Designing a minibinder against a glutaredoxin domain-containing protein

The site on this glutaredoxin domain-containing protein posed a problem of mixed chemistry. A helix offered methionine and isoleucine side chains, while the adjoining loop set a phenylalanine among asparagines, with glutamates nearby. A binder had to cover the greasy surface without leaving buried polar groups short of hydrogen bonds. All structures and binding effects here were computed, not measured.

Target sequence: MINTDSSAHLQCFPSEVISLYMGPSASRATVYTLPDCPKCDELKRWLSEEGVEFDVRAFDTETQMEFIMKNMFGNPPILERGDLLAPSEELFSGEALDEVKAKEVLGFGEA

Starting 66-residue minibinder: SNMLRLVRRKIKKVYRENLSKGLFEVVREEITDIFEEYKDDLSEEEMFELLQEVNTTVYEAKKAAQ

The predicted pose of the binder on its target:
Amino acid sequence: MINTDSSAHLQCFPSEVISLYMGPSASRATVYTLPDCPKCDELKRWLSEEGVEFDVRAFDTETQMEFIMKNMFGNPPILERGDLLAPSEELFSGEALDEVKAKEVLGFGEA
Amino acid sequence: SNMLRLVRRKIKKVYRENLSKGLFEVVREEITDIFEEYKDDLSEEEMFELLQEVNTTVYEAKKAAQ
């Protein structure tokens, strides 16, 4: 048996071309979360299954104060995209995710 | 802690004076002032607990007023 060590070193040319797409961008979805939060885990799991890109931010005291200053109340998980926002009180019926409401916040629902 | 109970009492007073009347901007302002005044006297955990209580209470009141 002949072992052939064939390493084709394809040089990766790192592209340092800065993107020039500076027009209005669609906001990424954001999930505001707490530690030890089953509803937060469920929302993130569902978003991943739906193929939705999202950022996660801790709902720490600084973030909570920012929300209060914007007159936005509600508890995590909070789903936000653009001008649309829903806290856990709207996203969940009991422990079950309201997928229709979540899709509305993401902009997927019908008018 | 005694400080946590004191701050919670001040917040409940804001609710009685303003929230039942639908004065949500006054509630926001007075709640913010309370947290700014006492944030160095409360632990992060105590601050977090109070903020969660405020979020729940005010959210439910605003929703009921719609």
């Amino acid at each position: 048996m002949i072992n052939t060590d064939s390493s084709a070193h394809l040089q990766c040319f790192p592209s340092e071309v800065i993107s020039l797409y500076m027009g209005p961008s669609a906001s990424r979805a954001t999930v505001y979360t707490l530690p030890d939060c089953p509803k937060c885990d469920e929302l993130k799991r569902w978003l991943s299954e739906e193929g939705v890109e999202f950022d996660v931010r801790a709902f720490d005291t600084e973030t909570q104060m920012e929300f209060i200053m914007k007159n936005m109340f509600g508890n995590p998980p909070i789903l936000e995209r653009g001008d649309l926002l829903a806290p856990s009180e709207e996203l969940f019926s009991g422990e079950a995710l309201d997928e229709v409401k979540a899709k509305e916040v993401l902009g997927f629902g019908e008018a | 802690s005694n400080m946590l109970r004191l701050v919670r009492r001040k917040i409940k007073k804001v609710y009685r004076e303003n929230l039942s009347k639908g004065l949500f901007e006054v509630v926001r302002e007075e709640i913010t002032d309370i947290f700014e005044e006492y944030k160095d006297d409360l632990s992060e955990e105590e601050m977090f607990e109070l903020l969660q209580e405020v979020n729940t209470t005010v959210y439910e009141a605003k929703k009921a007023a719609q």

The binder used two helices. Its second helix lay against target Met65, Ile68 and Met69, and its third ran from target Thr61 and Gln64 across Phe73 to Glu90. Each mutant was made by substitution in the best binder so far, the running best.

1. Gln52→Met with Lys62→Arg improved predicted binding. Gln52 had only grazed the surface, whereas Met52 packed against target Phe59 and Gln64, with a backbone hydrogen bond to the latter. Arg62 kept the lysine's hydrogen bonds to target Asn71 and also reached Phe73. Either gain in packing could have been responsible, and both substitutions were carried forward.

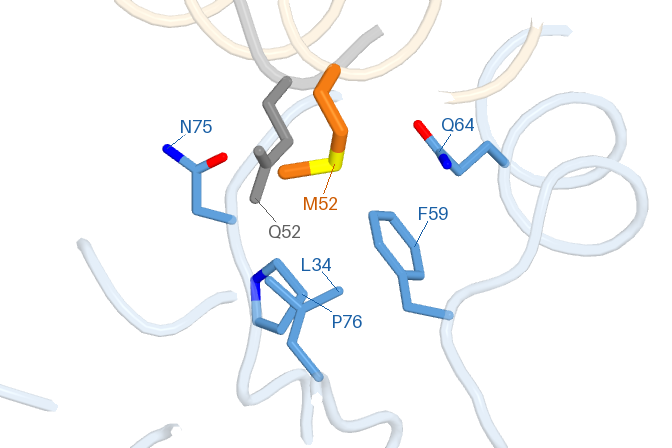
Gln52→Met near target Phe59 and Gln64, with the old side chain gray, the new one orange and target residues blue. Here and below, any dashes link polar atoms that lie close in one sampled model; the text counts only contacts that most of the models share.

2. Phe24→Ser with Asn55→Leu sent computed binding sharply down. No reliable bound arrangement emerged, so there were no new contacts to read. Phe24 had merely brushed target Asn71, while Asn55 had rested on Gly74 in the target's loop, making position 55 the likelier cause.

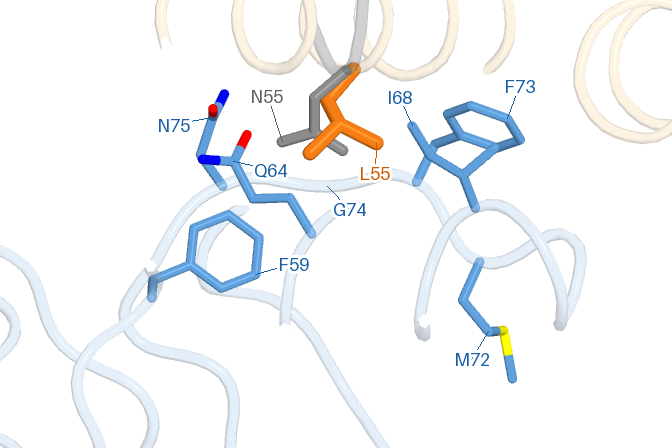
Asn55→Leu overlaid on the earlier design's pose, beside target Phe73, Gly74 and Asn75.

3. Asn55→Leu alone scored far below the running best. Again the complex could not be placed with confidence. Replacing the small amide beside target Gly74 with a branched hydrocarbon was thus enough to do the damage in this background, even with binder Phe24 intact.

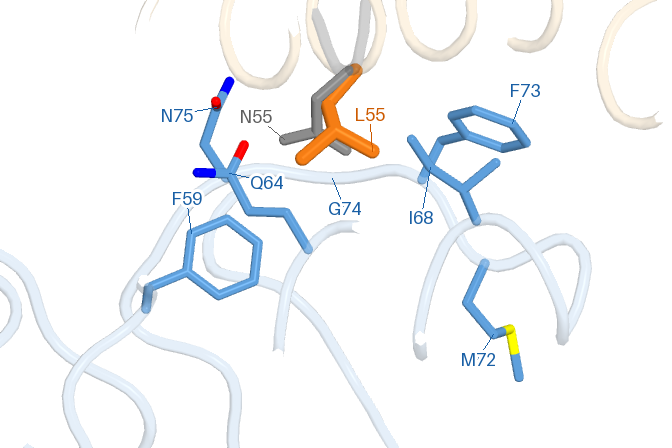
Asn55→Leu superimposed on the earlier pose, among target Phe59, Gln64 and Gly74.

4. Phe35→Leu with Tyr59→Asn greatly reduced predicted binding. Phe35 had covered target Met65, and binder Tyr59 had spanned target Phe73, Gly74, Pro87 and Glu89. The mutant gave no dependable pose. Losing the broad tyrosine ring was a plausible cause, but two aromatics had been removed at once.

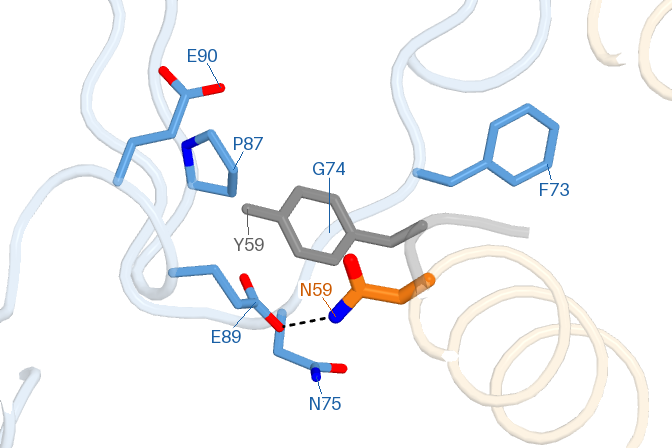
Tyr59→Asn with target Phe73, Pro87, Glu89 and Glu90.

5. With Thr32→Ile, computed binding went up. On the second helix, threonine had scarcely reached target Met65 and Ile68; isoleucine settled against Ile68 and Met69. Trading a hydroxyl for more hydrocarbon probably suited this greasy patch, although binder Phe48 lost its packing with target Gln64. Ile32 joined the running best.

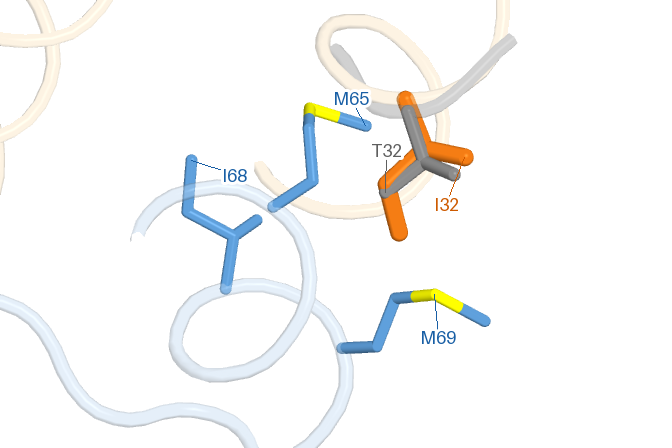
Thr32→Ile facing target Met65, Ile68 and Met69.

6. The mutant carrying Met47→Glu and Met52→Thr scored below the running best. Thr52 kept the backbone hydrogen bond to target Gln64 but gave up the methionine's packing there and against Phe59. Glu47 moved onto target Thr61, while binder Glu44 lost its hydrogen bond and Phe48 its packing to that threonine. The cost could have come from either site.

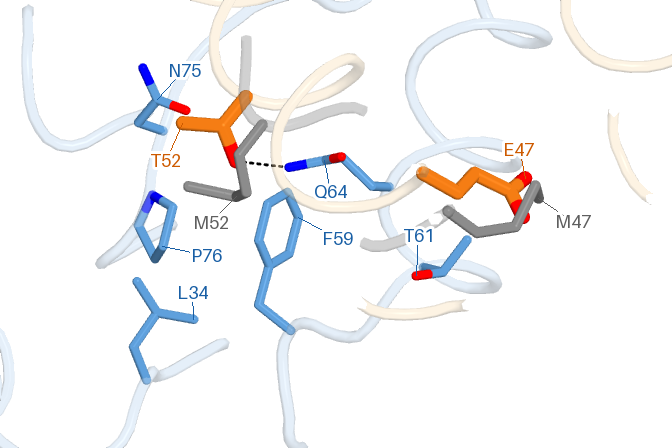
Met52→Thr and Met47→Glu near target Phe59, Thr61 and Gln64.

7. Asn55→Leu, now alongside Ile32, left predicted binding greatly reduced. In the running best, Asn55 lay against target Phe73 and Gly74 and hydrogen-bonded to the Gly74 backbone and to Asn75. A leucine side chain offers no such bonds, though without a trustworthy model of the mutant complex the cause stayed uncertain.

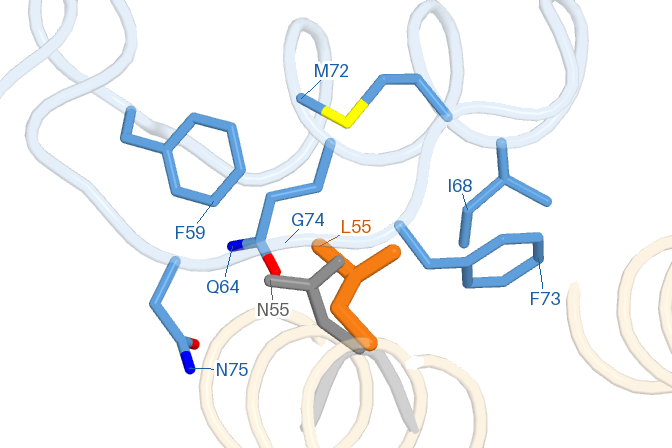
Asn55→Leu placed on the earlier pose, next to target Phe73, Gly74 and Asn75.

8. Computed binding went down with Ile32→Ala and Phe35→Met. Met35 still covered target Met65, as the ring had, but Ala32 made only glancing contact where isoleucine had engaged target Ile68 and Met69. The contacts pointed to alanine being too short, without excluding a cost at position 35.

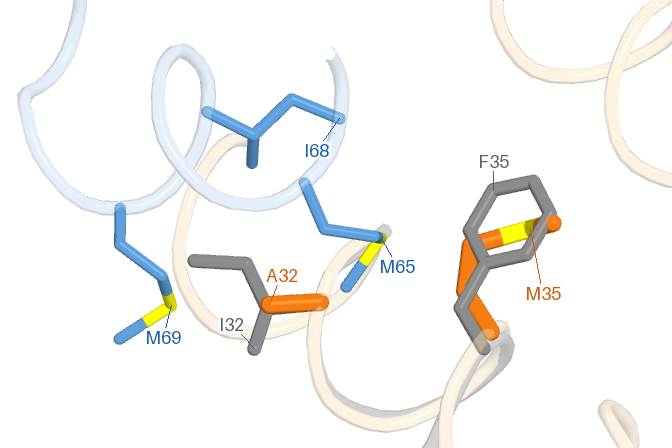
Ile32→Ala and Phe35→Met opposite target Met65, Ile68 and Met69.

9. Glu44→Trp with Asn55→Ser scored far below the running best, and no convincing complex was found. Both original residues had made hydrogen bonds, Glu44 to target Thr61 and Asn55 to target Gly74 and Asn75. Tryptophan may have been too bulky, or serine too small to engage the loop.

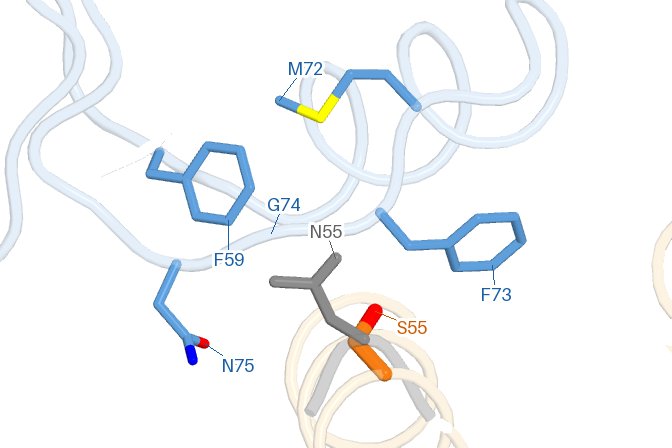
Asn55→Ser overlaid on the earlier pose, with target Phe73, Gly74 and Asn75.

10. Arg28→His with Met47→Asn reduced predicted binding. Arg28 had stretched along target Ile68, Asn71 and Phe73 and hydrogen-bonded to the Met69 backbone. Histidine bonded to the Ile68 backbone instead and packed only against Asn71. Binder position 47 stayed marginal, so the shorter reach at 28 seemed the better explanation.

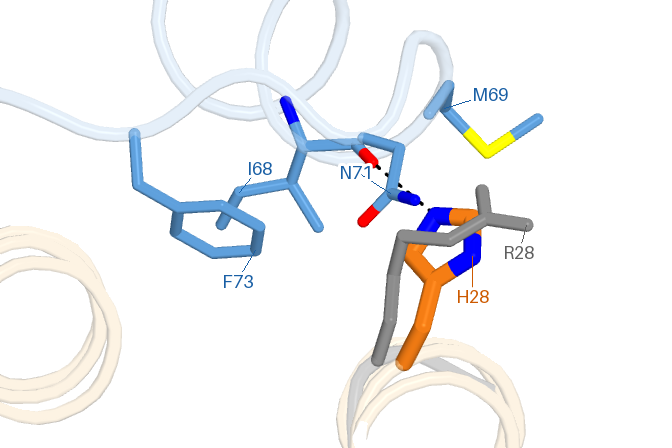
Arg28→His beside target Ile68, Met69, Asn71 and Phe73.

11. Met52→Ala with Tyr59→Arg brought computed binding down. Arg59 formed a salt bridge with target Glu90 and a hydrogen bond to the Phe73 backbone, but lacked the tyrosine's contact with Gly74. Ala52 no longer reached target Phe59 or Gln64. An exposed ion pair competes with water, and this one may not have repaid the lost packing.

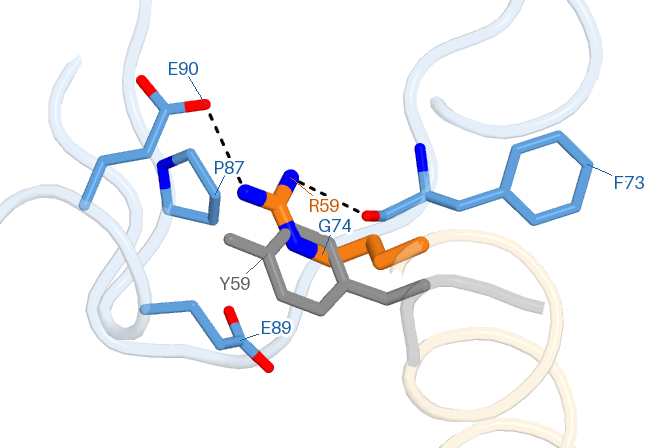
Tyr59→Arg near target Phe73, Glu89 and Glu90.

12. Predicted binding was reduced by Glu25→Ile with Arg62→Ser. Neither new residue held a steady contact. Glu25 had been peripheral anyway, whereas Arg62 had hydrogen-bonded to target Asn71 and leaned on Phe73. Serine was presumably too short to bridge that gap.

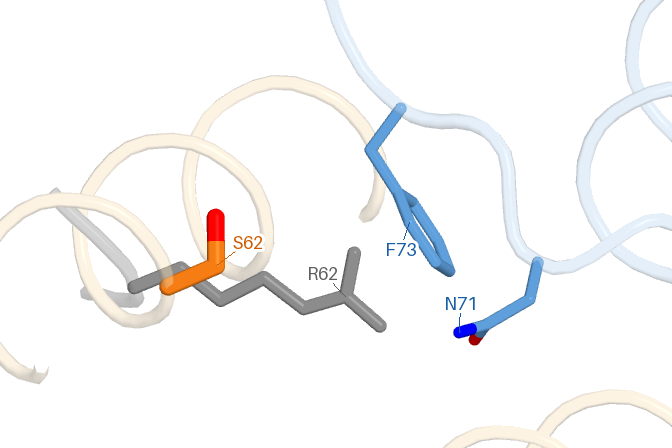
Arg62→Ser with target Asn71 and Phe73.

13. Ile32→Met scored below the running best. Methionine kept contact with target Ile68 and Met69 and added Met65, while binder Asn55 slipped off target Phe73. The local contacts did not explain the decline; possibly the stiffer, branched isoleucine cost less to hold in place.

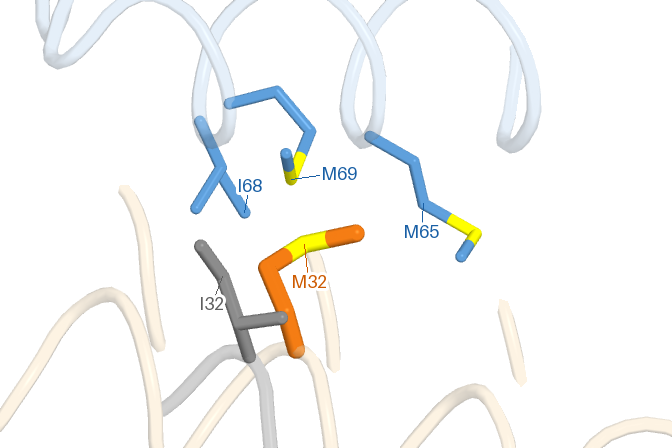
Ile32→Met among target Met65, Ile68 and Met69.

14. With Arg28→Glu, computed binding went down. Glutamate lay against target Ile68, Met69 and Asn71, but the hydrogen bond to the Met69 backbone and the contact with Phe73 disappeared. A carboxylate cannot donate to a backbone carbonyl, which likely made it a poor partner for the end of this target helix.

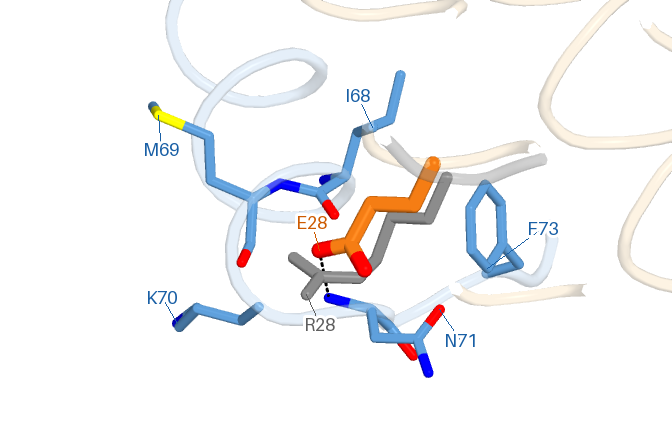
Arg28→Glu near target Ile68, Met69, Lys70 and Asn71.

15. Glu44→Met with Phe48→Glu left predicted binding essentially unchanged. Met44 packed against target Thr61 without the former hydrogen bond, and Glu48 only skimmed target Leu34 and Thr61, where the ring had rested. Gains elsewhere, including a hydrogen bond from binder Tyr59 to target Glu90, may have compensated. Neither substitution was kept.

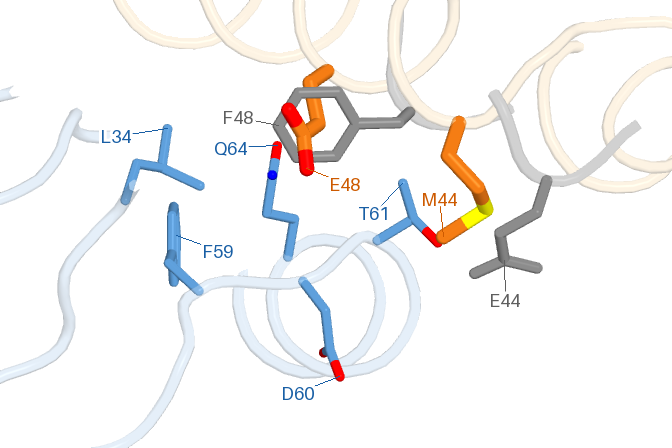
Phe48→Glu and Glu44→Met beside target Leu34, Thr61 and Gln64.

16. Asn55→Leu with Arg62→Lys improved predicted binding. Leu55 nestled among target Phe59, Gln64, Ile68 and Phe73, and its backbone hydrogen-bonded to that of Gly74. Lys62 still engaged target Asn71 and Phe73, without arginine's bond to the Asn71 backbone. This sequence differed from mutant 7 only at position 62, so leucine's effect depended on that residue, two helical turns away. Perhaps lysine let the helix shift enough to seat it, though the contacts did not establish this. Both substitutions were carried forward.

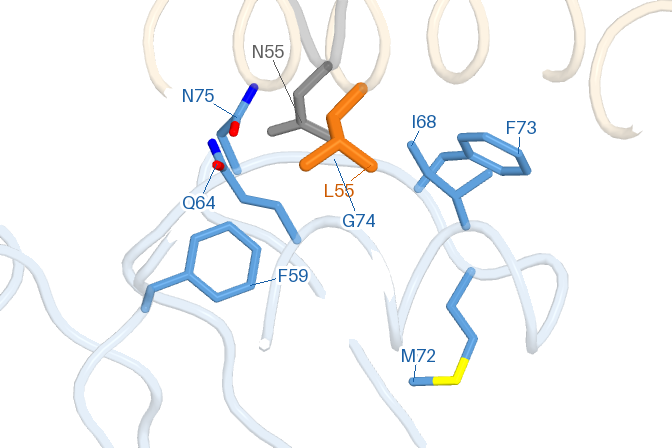
Asn55→Leu among target Phe59, Gln64, Ile68 and Phe73.

17. Arg28→Lys drove computed binding steeply down, leaving no reliable pose. Arginine had hydrogen-bonded to the backbones of target Ile68 and Met69 while lying along Ile68, Asn71 and Phe73. Since lysine preserved the charge, the flat guanidinium group and its spread of donors were probably what mattered.

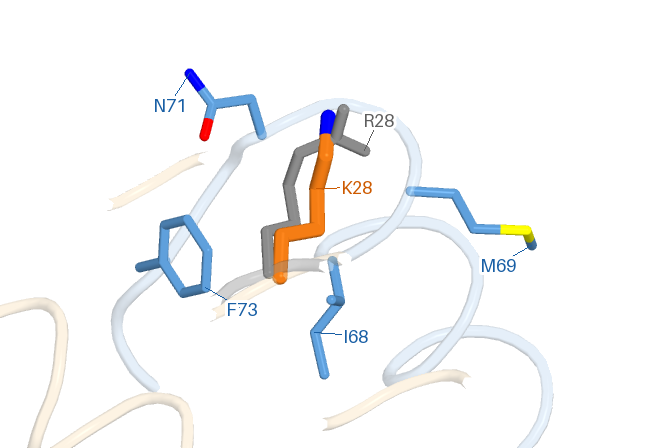
Arg28→Lys superimposed on the earlier pose, with target Ile68, Met69, Asn71 and Phe73.

The best design overall was mutant 16, whose predicted binding was greatly improved over the start, with a confidently modelled interface. It carried Thr32→Ile, Gln52→Met and Asn55→Leu, and position 62 had returned to lysine.

Final sequence: SNMLRLVRRKIKKVYRENLSKGLFEVVREEIIDIFEEYKDDLSEEEMFELLMEVLTTVYEAKKAAQ

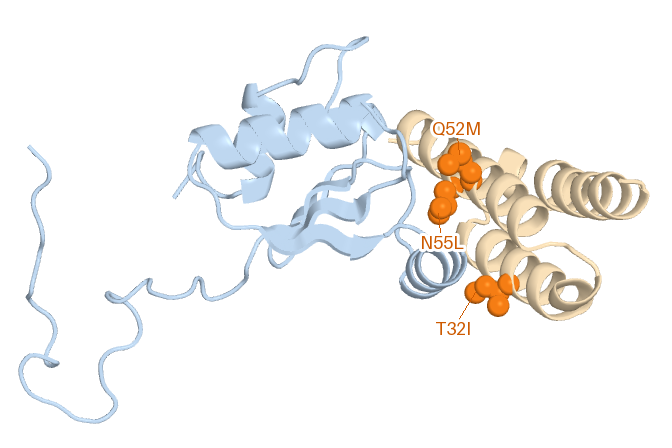
The whole final complex, with the target pale blue, the binder pale orange and the side chains from Thr32→Ile, Gln52→Met and Asn55→Leu as orange spheres.

For this target, the predictions favored a hydrophobic center edged by long hydrogen-bond donors. On the binder's second helix, that meant arginine at 28 for the target's backbone carbonyls, isoleucine at 32 against target Ile68 and Met69, and a hydrophobic residue such as Phe35 over target Met65. On the third, they favored leucine at 55 paired with lysine at 62, and retained Tyr59 across target Phe73 and Pro87. Methionine stayed at binder position 52, finally resting against target Asn75, although positions 35, 52 and 59 were never varied alone. Binder positions 44 and 48 tolerated one joint replacement.

The clearest things to avoid were lysine or glutamate at 28, threonine or methionine at 32, and Leu55 together with Arg62. Mutants that included short side chains at 32, 52, 59 or 62, or serine at 55, also had reduced predicted binding.